# Side-chain substitutions in a minibinder against an actinomycete TetR-type protein

A site built from both helices and loops poses a mixed chemical problem: a binder must cover nonpolar side chains while accommodating the charges and backbone groups among them. This site, on an HTH tetR-type domain-containing protein from Actinomycetes, set methionine, leucine and proline alongside glutamate, histidine and arginine. All structures and outcomes here were computed rather than measured, so every statement about binding is a prediction from a modelled interface.

Target sequence, possibly a single domain of the protein: MTADPQAPLRADAQRNRDLIIAAARAIFTEHGPEVPMEDIARAAKVGIGTLYRRFPDRDALIRAVAVDSFARLLAEVRAAAVEEPTAWDALVRIMHHSTDLQLTAQLAMLSAKALQILKEDEAVCEQREELLVELERLMVRAQAAGQLRPDVGAGDIAVLIAMALRRPPAKTPEIGRLSTDRCIAIMIDGLRAHPGTPLPGRPLVRDDLRR

Starting design, a 77-residue minibinder: GLTAKISKFSFEYLGYYAQLILQDVFGDDFGKLDYSITLNKKTGKVTVNISTDDDPDDQKKLKKAKKQIRNLMKELE

Computed backbone of the complex, before any changes:
């Protein structure tokens, strides 16, 4: 096969897409999702025409930011699974890095359209499912090693993370950080394989989170 | 829409509790809402826009929710 003469142009297009998503993440964090598209184009250092060619409307951009957030955490799950000495250590690392989803939780609180996209969009749902599959594989390994309690499923951990991300804001950033750190530590301690009170009902599985 | 000047920290507080108010007032009808909350960083002004269908019961709930959110925004000023 001969070299594709269009390869440099496709690389430029991918770079512009990545710059737009990064700028959107930063601006949505600071102002919420209802900012002028021109502000995003300016922050990304692309023309407004280039922005609209990649993202025809705000919904498309919100979708891309959401997909990117799940993809970033999925990459973290995969890295932790390889880099950490045990599956348990990998799970602990992932729970601490779940903040990659913080922006998506914030967007859902600030906009009905963003909430709808996060709950119902096929591309977002597909990326979230892929994350949950890989998380579940890691959990099974940790359970087989006797480190993660055997009576929890991927649904339980996903719900715990979701609750931590939607916690009430604290009066100061310092208290917010302290409360998050303590909440995650309590969750991790409760997830350990050790004698304790049986959990009510059955484990929540991935399918319990589907709509 | 409803407007107020609040700090960035209070913006996240507003987002969280405004959604709780909307969920409490609308219950199962929460999905009918179109709402957004935006911060103008230059002025510090927050704008809350909320709308729903023309059903009289939904409009009554909207008025109730707006009153509660307005009170919340006053506490954050």
């Amino acid at each position: 096969m001969t070299a594709d003469p269009q390869a440099p142009l496709r690389a430029d297009a991918q770079r512009n897409r990545d710059l737009i998503i990064a700028a959107a993440r930063a601006i949505f964090t600071e102002h919420g999702p209802e900012v002028p598209m021109e502000d995003i184009a300016r922050a990304a250092k692309v023309g407004i025409g280039t922005l609209y060619r990649r993202f025809p409307d705000r919904d498309a951009l919100i979708r891309a930011v959401a997909v990117d957030s799940f993809a970033r955490l999925l990459a973290e799950v995969r890295a932790a699974a390889v880099e950490e000495p045990t599956a348990w250590d990998a799970l602990v690392r992932i729970m601490h890095h779940s903040t990659d989803l913080q922006l998506t939780a914030q967007l859902a609180m600030l906009s009905a359209k963003a909430l709808q996209i996060l709950k119902e969009d096929e591309a977002v749902c597909e990326q979230r499912e892929e994350l949950l599959v890989e998380l579940e594989r890691l959990m099974v390994r940790a359970q087989a090693a006797g480190q993660l309690r055997p009576d929890v499923g991927a649904g339980d951990i996903a719900v715990l993370i979701a609750m931590a991300l939607r916690r009430p804001p604290a009066k100061t950033p310092e208290i917010g950080r302290l409360s998050t750190d303590r909440c995650i530590a309590i969750m991790i301690d409760g997830l350990r394989a050790h004698p304790g009170t049986p959990l009510p009902g059955r484990p929540l599985v991935r399918d319990d989170l589907r709509r | 829409g409803l407007t107020a000047k609040i700090s960035k920290f209070s913006f996240e507080y507003l987002g969280y509790y405004a959604q709780l108010i909307l969920q409490d007032v609308f219950g199962d009808d929460f999905g009918k809402l179109d709402y957004s909350i935006t911060l103008n960083k230059k002025t510090g002004k927050v704008t809350v826009n909320i709308s729903t269908d023309d059903d009289p019961d939904d409009q009554k709930k909207l008025k109730k929710a707006k009153k509660q959110i307005r009170n919340l925004m006053k506490e954050l000023e």

Each variant carried one substitution in the binder and was compared with the best design so far. Substitutions were carried forward only where stated.

## 1. p.Tyr35Gly

The p.Tyr35Gly variant was predicted to engage the target far less strongly than the starting design did. In binder strand 2, Tyr35 had rested against target Leu110, Ser111 and Ala112, hydrogen-bonded to the Ala108 backbone and paired its own backbone with that of Ala112. The variant could not be placed reliably. Glycine probably both emptied this patch and loosened the strand.

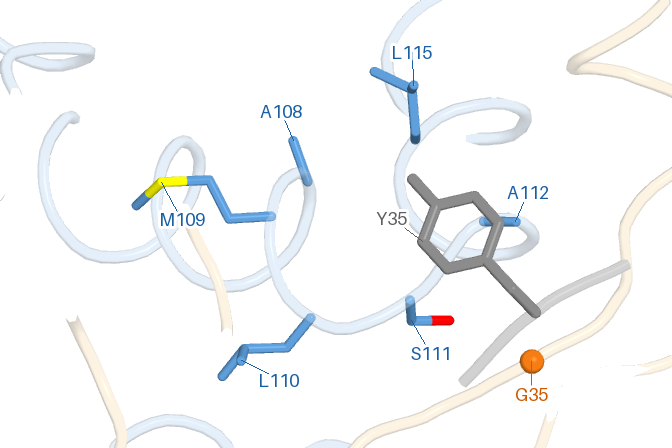
Binder p.Tyr35Gly, with the old side chain in gray, the new residue in orange and target Ala108 to Ala112 and Leu115 in blue. Only one of the repeated predictions is pictured each time, with dashes for its possible hydrogen bonds; a bond that most other predictions lack is treated as absent in the text.

## 2. p.Gly15Ala

Against the starting design, p.Gly15Ala was computed to be equivalent. Gly15, in binder helix 1, had only grazed target Met109 and Leu110. Alanine settled against Leu110, while binder Lys8 lost its packing on target Glu30. There appeared to be room for a methyl group, but no net benefit.

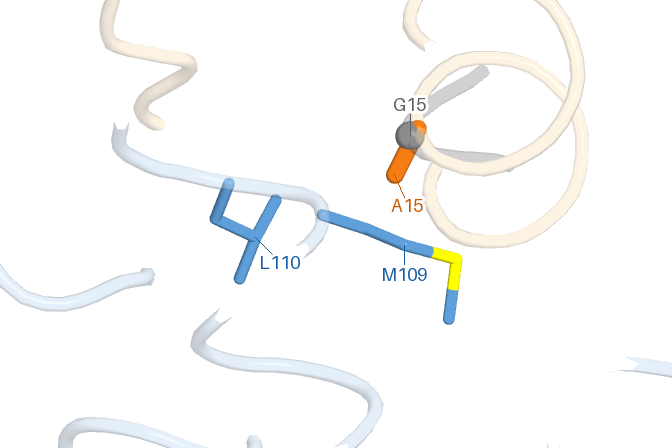
Binder p.Gly15Ala beside target Met109 and Leu110.

## 3. p.Glu12Asn

No effect on affinity was expected from p.Glu12Asn. Glu12 of binder helix 1 had made marginal contact with target Gln106 and Pro169, and the shorter, neutral asparagine lay against Pro169. The negative charge therefore seemed dispensable.

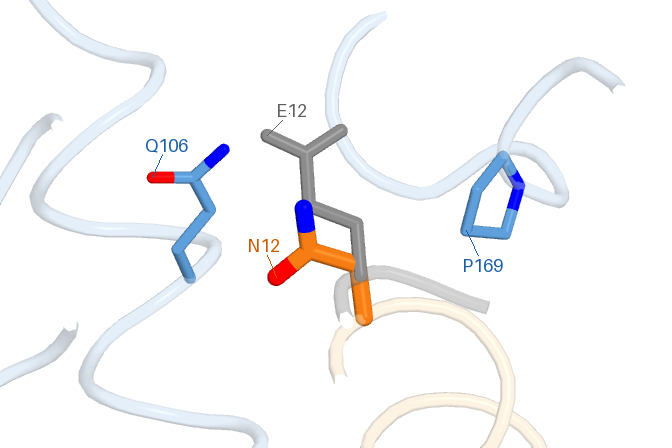
Binder p.Glu12Asn near target Gln106 and Pro169.

## 4. p.Lys8Arg

Predicted binding remained comparable after p.Lys8Arg. Lys8, in binder helix 1, had packed against target Glu30 and formed a salt bridge with it. Arginine kept the charge but made no persistent target contact, which suggested that this ion pair contributed little.

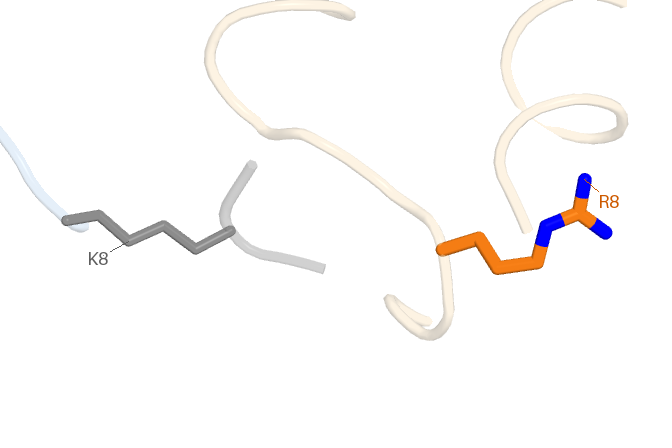
Binder p.Lys8Arg, with the old binder superimposed on the new pose and no target residue close enough to draw.

## 5. p.Thr38Asp

The p.Thr38Asp variant was predicted to engage the target less strongly than the starting design did. Thr38 of binder strand 2 had leaned on target Glu34, and the variant gave no dependable pose. Repulsion between the carboxylates was a plausible cause, as was the poor strand propensity of aspartate.

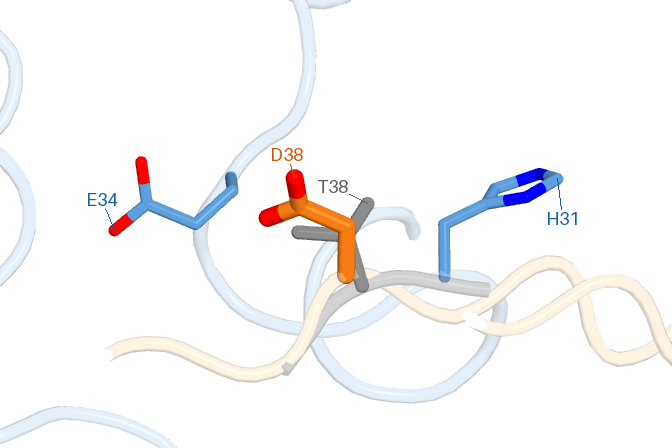
Binder p.Thr38Asp with target His31 and Glu34.

## 6. p.Phe9Tyr

The computed comparison put p.Phe9Tyr level with the starting design. In binder helix 1, Phe9 had lain against target Ala170, Lys171 and Pro173. Tyrosine retained only the Pro173 contact, so the wider packing of the original ring was apparently not essential.

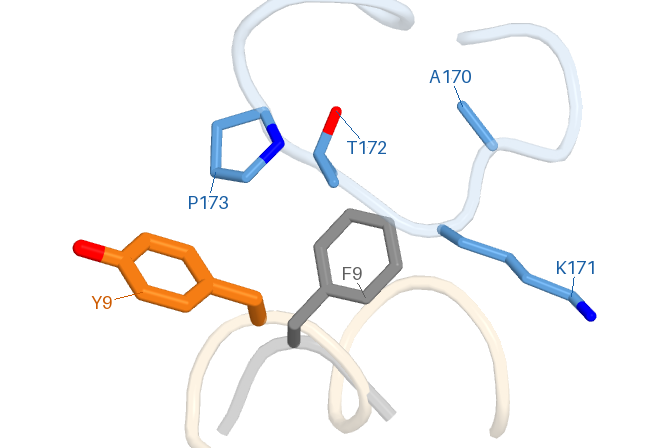
Binder p.Phe9Tyr alongside target Ala170 to Pro173.

## 7. p.Tyr16Phe

The expected effect of p.Tyr16Phe on affinity was negligible. Tyr16 of binder helix 1 had contacted target Met109 and the loop residues Arg167, Pro168 and Pro169. Phenylalanine preserved these contacts and also reached Arg166. The ring, well suited to methionine and proline surfaces, seemed sufficient without its hydroxyl.

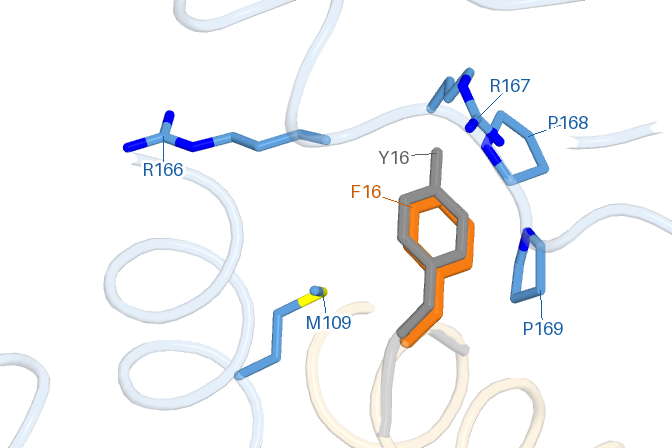
Binder p.Tyr16Phe with target Met109 and Arg166 to Pro169.

## 8. p.Phe9His

Predicted binding improved after p.Phe9His, and this variant became the best design so far. Where the helix 1 phenylalanine had offered only packing, histidine hydrogen-bonded to the backbone of target Ala170 and Lys171. Loops often leave peptide groups available, and the compact imidazole probably met them in a geometry that neither phenylalanine nor tyrosine could offer.

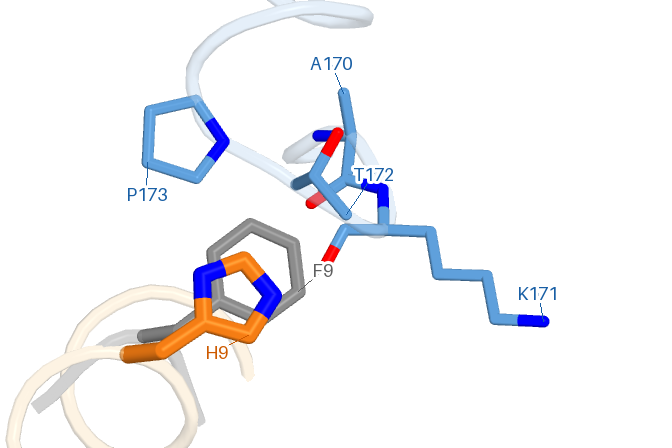
Binder p.Phe9His alongside target Ala170 to Pro173.

## 9. p.Leu33Ile

The p.Leu33Ile variant was modelled as engaging the target about as strongly as the best design so far, which now carried His9. Both isomers merely brushed target Ala112 from a binder loop, consistent with a peripheral position where branching mattered little.

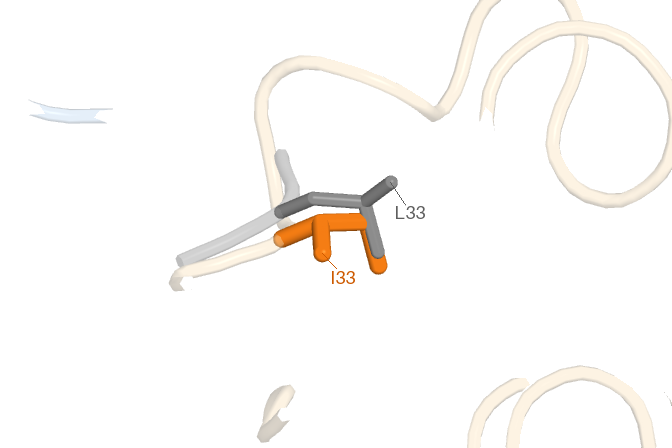
Binder p.Leu33Ile, with no target residue near enough to draw.

## 10. p.Tyr35Ile

Relative to the best design so far, p.Tyr35Ile was computed to be far worse. No reliable pose emerged to replace the tyrosine's contacts with target Ala108 and Leu110 to Ala112. Isoleucine is hydrophobic and favors strands, so those properties alone apparently could not stand in for the flat ring and hydroxyl at this strand 2 position.

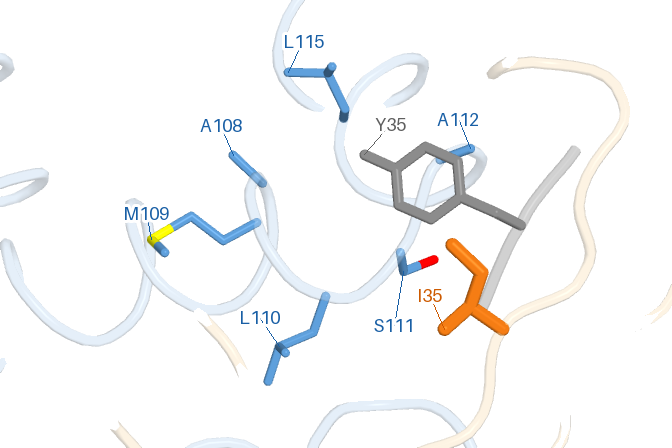
Binder p.Tyr35Ile with target Ala108 to Ala112 and Leu115.

## 11. p.Tyr13Phe

No change in affinity was expected from p.Tyr13Phe. Tyr13 of binder helix 1 had scarcely reached target Pro169. Phenylalanine packed against Pro169 and Ala170, and binder Glu12 also gained contact with Pro169. The contacts did not explain why this extra packing brought no advantage.

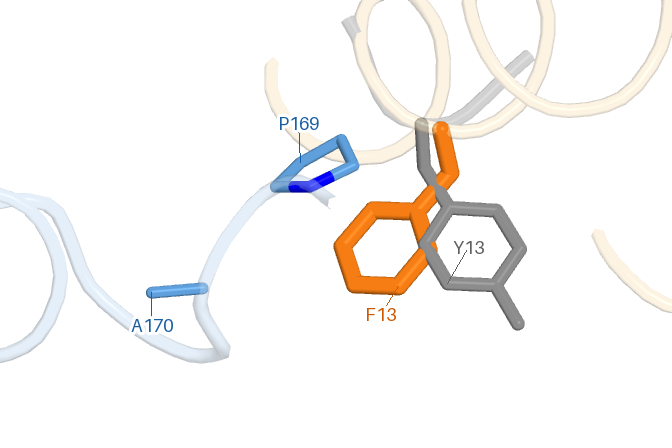
Binder p.Tyr13Phe beside target Pro169 and Ala170.

## 12. p.Thr38Ser

Modelled binding stayed comparable after p.Thr38Ser. In the best design so far, the strand 2 threonine only skimmed target His31, Glu34 and Val35, and serine remained in light contact with His31 and Glu34. The methyl group seemed unnecessary, making charge a likelier explanation for the aspartate result.

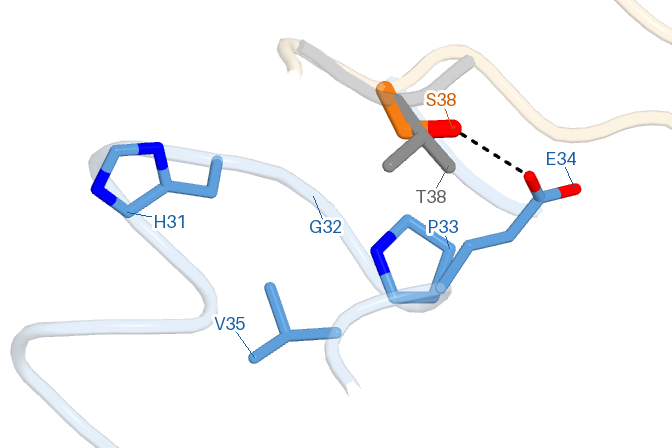
Binder p.Thr38Ser next to target His31 to Val35.

## 13. p.Ser36Met

The p.Ser36Met variant was predicted to engage the target less strongly than the best design so far did. Ser36 of binder strand 2 had contacted target Glu34. Methionine extended this to Pro33 and Ser111, and binder Thr38 gained packing against Glu34. These gains did not explain the decline, although covering a carboxylate with a nonpolar chain may have carried a desolvation cost.

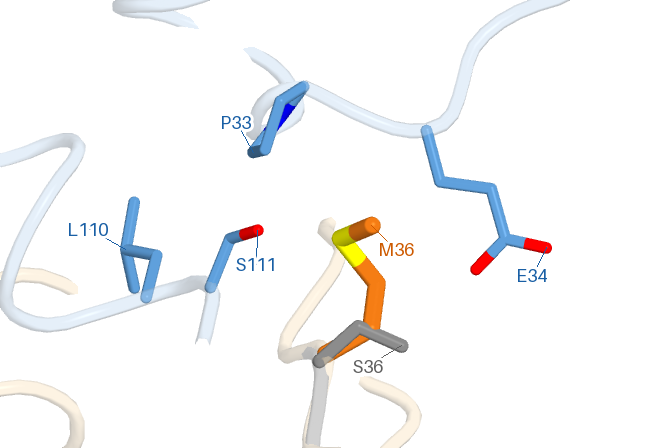
Binder p.Ser36Met among target Pro33, Glu34, Leu110 and Ser111.

## 14. p.Ile37Arg

The computed comparison placed p.Ile37Arg far below the best design so far. Ile37, in binder strand 2, had met target Leu110 through both packing and a hydrogen bond between backbones. The arginine variant could not be positioned with confidence. A long, charged side chain probably suited this nonpolar contact poorly and may have disturbed the backbone pairing.

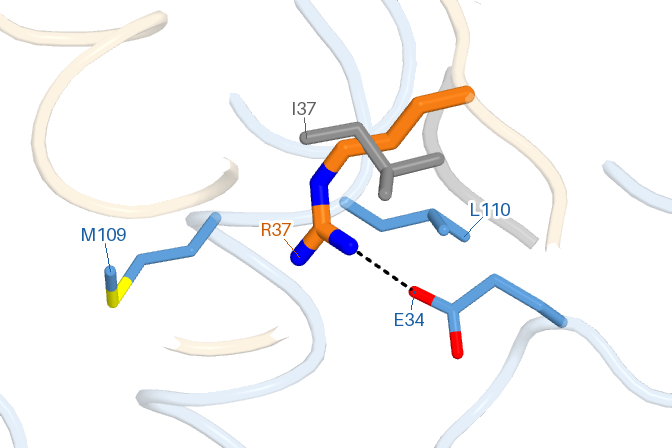
Binder p.Ile37Arg with target Glu34, Met109 and Leu110.

## 15. p.Leu39Tyr

The predicted effect of p.Leu39Tyr on affinity was beneficial, and Tyr39 joined His9 in the best design so far. Like leucine, the strand 2 tyrosine packed against target His31 and hydrogen-bonded to it through the binder backbone. Elsewhere, binder Lys8 gained a hydrogen bond to the backbone of target Thr29. That bond, or a better fit of an aromatic ring against histidine, may have accounted for the gain.

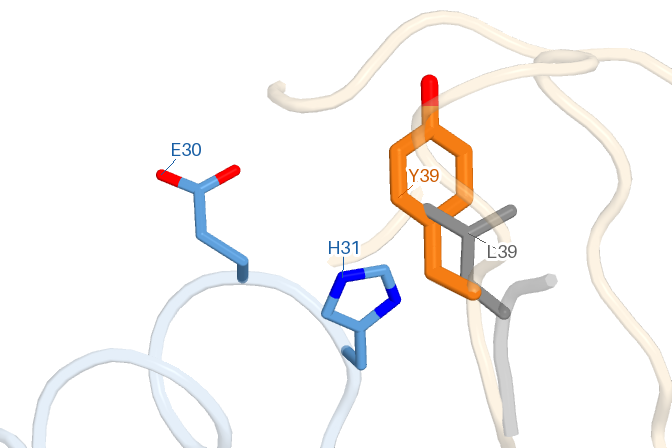
Binder p.Leu39Tyr beside target Glu30 and His31.

## 16. p.Tyr35Leu

Predicted binding deteriorated sharply after p.Tyr35Leu. As with glycine and isoleucine at this strand 2 position, no trustworthy pose was obtained. None of these replacements could lay a ring along target Leu110 to Ala112 while offering a hydroxyl to the Ala108 backbone. That was probably their shared defect, although the roles of ring and hydroxyl were not separated.

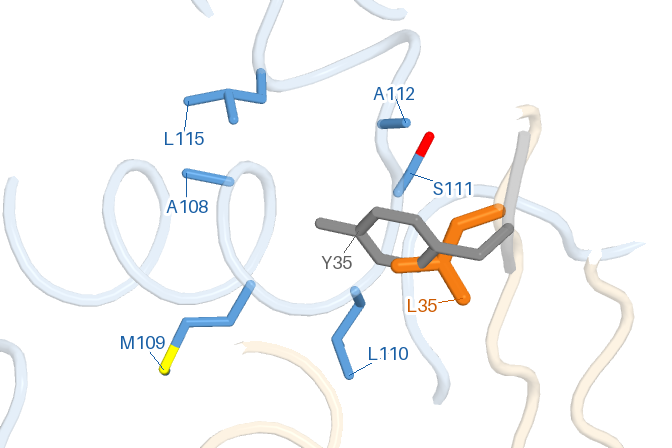
Binder p.Tyr35Leu with target Ala108 to Ala112 and Leu115.

## 17. p.Gln19Phe

The p.Gln19Phe variant was predicted to engage the target more strongly than the best design so far did, and it was carried forward. Gln19 of binder helix 1 had packed against target Met109 and hydrogen-bonded to Arg166 and the Ala108 backbone. Phenylalanine kept only the Met109 contact. Aromatic rings pair favorably with methionine, and this probably outweighed hydrogen bonds that had largely replaced bonds to water.

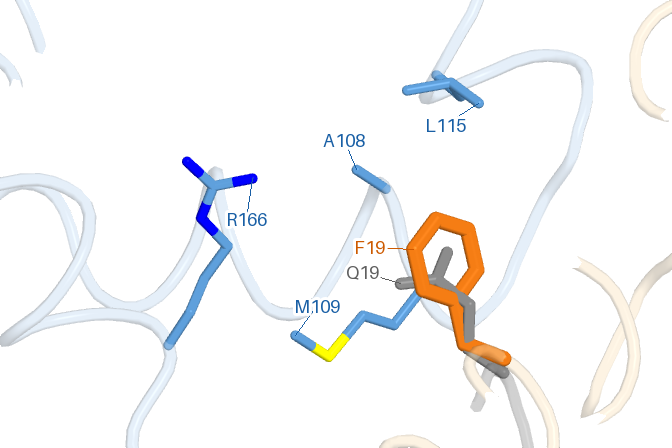
Binder p.Gln19Phe among target Ala108, Met109, Leu115 and Arg166.

## 18. p.Phe11Lys

Against the best design so far, p.Phe11Lys was computed to be worse. Phe11 of binder helix 1 had bridged target His31 and Leu110, whereas lysine hydrogen-bonded to the backbone of target Thr29 and Glu30. Binder Lys8 and Tyr39 also lost their packing against target Glu30 and His31, respectively. The new polar bonds apparently could not compensate for the ring and the packing around it.

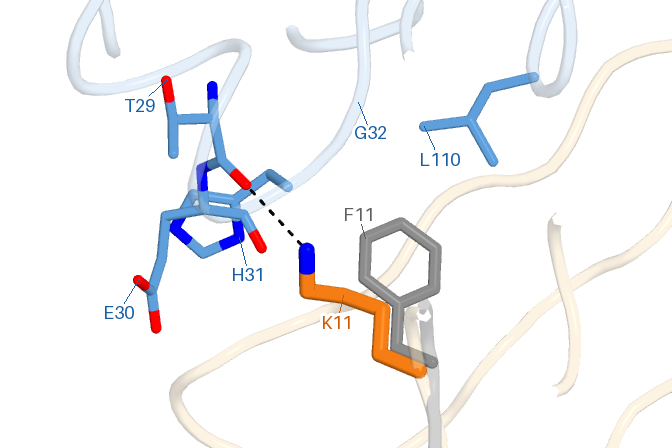
Binder p.Phe11Lys with target Thr29 to Gly32 and Leu110.

## The best design and the preferences of the site

The best design overall combined p.Phe9His, p.Gln19Phe and p.Leu39Tyr. It ranked far above the starting design in predicted binding, and its interface was modelled with confidence.

Final sequence: GLTAKISKHSFEYLGYYAFLILQDVFGDDFGKLDYSITYNKKTGKVTVNISTDDDPDDQKKLKKAKKQIRNLMKELE

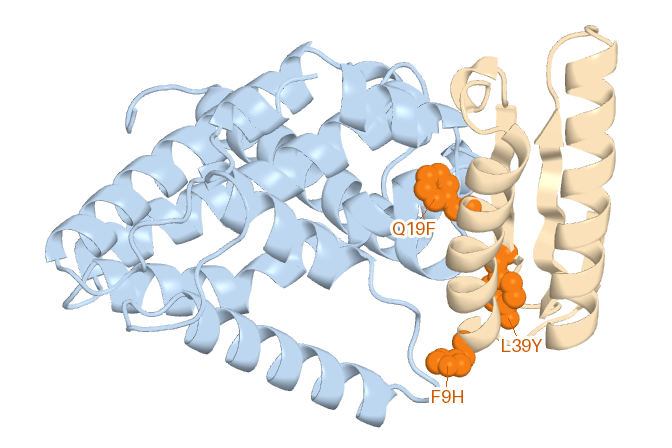
The whole final complex, with the target in pale blue, the binder in pale orange and the substituted binder side chains His9, Phe19 and Tyr39 as orange spheres.

The predictions favored a binder whose strand 2 combined backbone hydrogen bonds with close side-chain packing. This called for tyrosine at position 35 against target Ala108 and Leu110 to Ala112, a nonpolar residue such as isoleucine at 37 against target Leu110, and tyrosine over leucine at 39 against target His31. On binder helix 1, they favored aromatic rings at 11 and 19, facing target His31 and Leu110 in the first case and Met109 in the second, and histidine at 9 to meet the backbone of target Ala170 and Lys171. Either tyrosine or phenylalanine served at binder position 16, and the modest changes tried at 8, 12, 13, 15 and 33 made little difference.

Near target Glu34, the predictions favored small, neutral, polar side chains, and argued against methionine at binder position 36 or aspartate at 38. They also disfavored lysine at 11 and, most strongly, arginine at 37 or the exchange of Tyr35 for glycine or a branched aliphatic residue.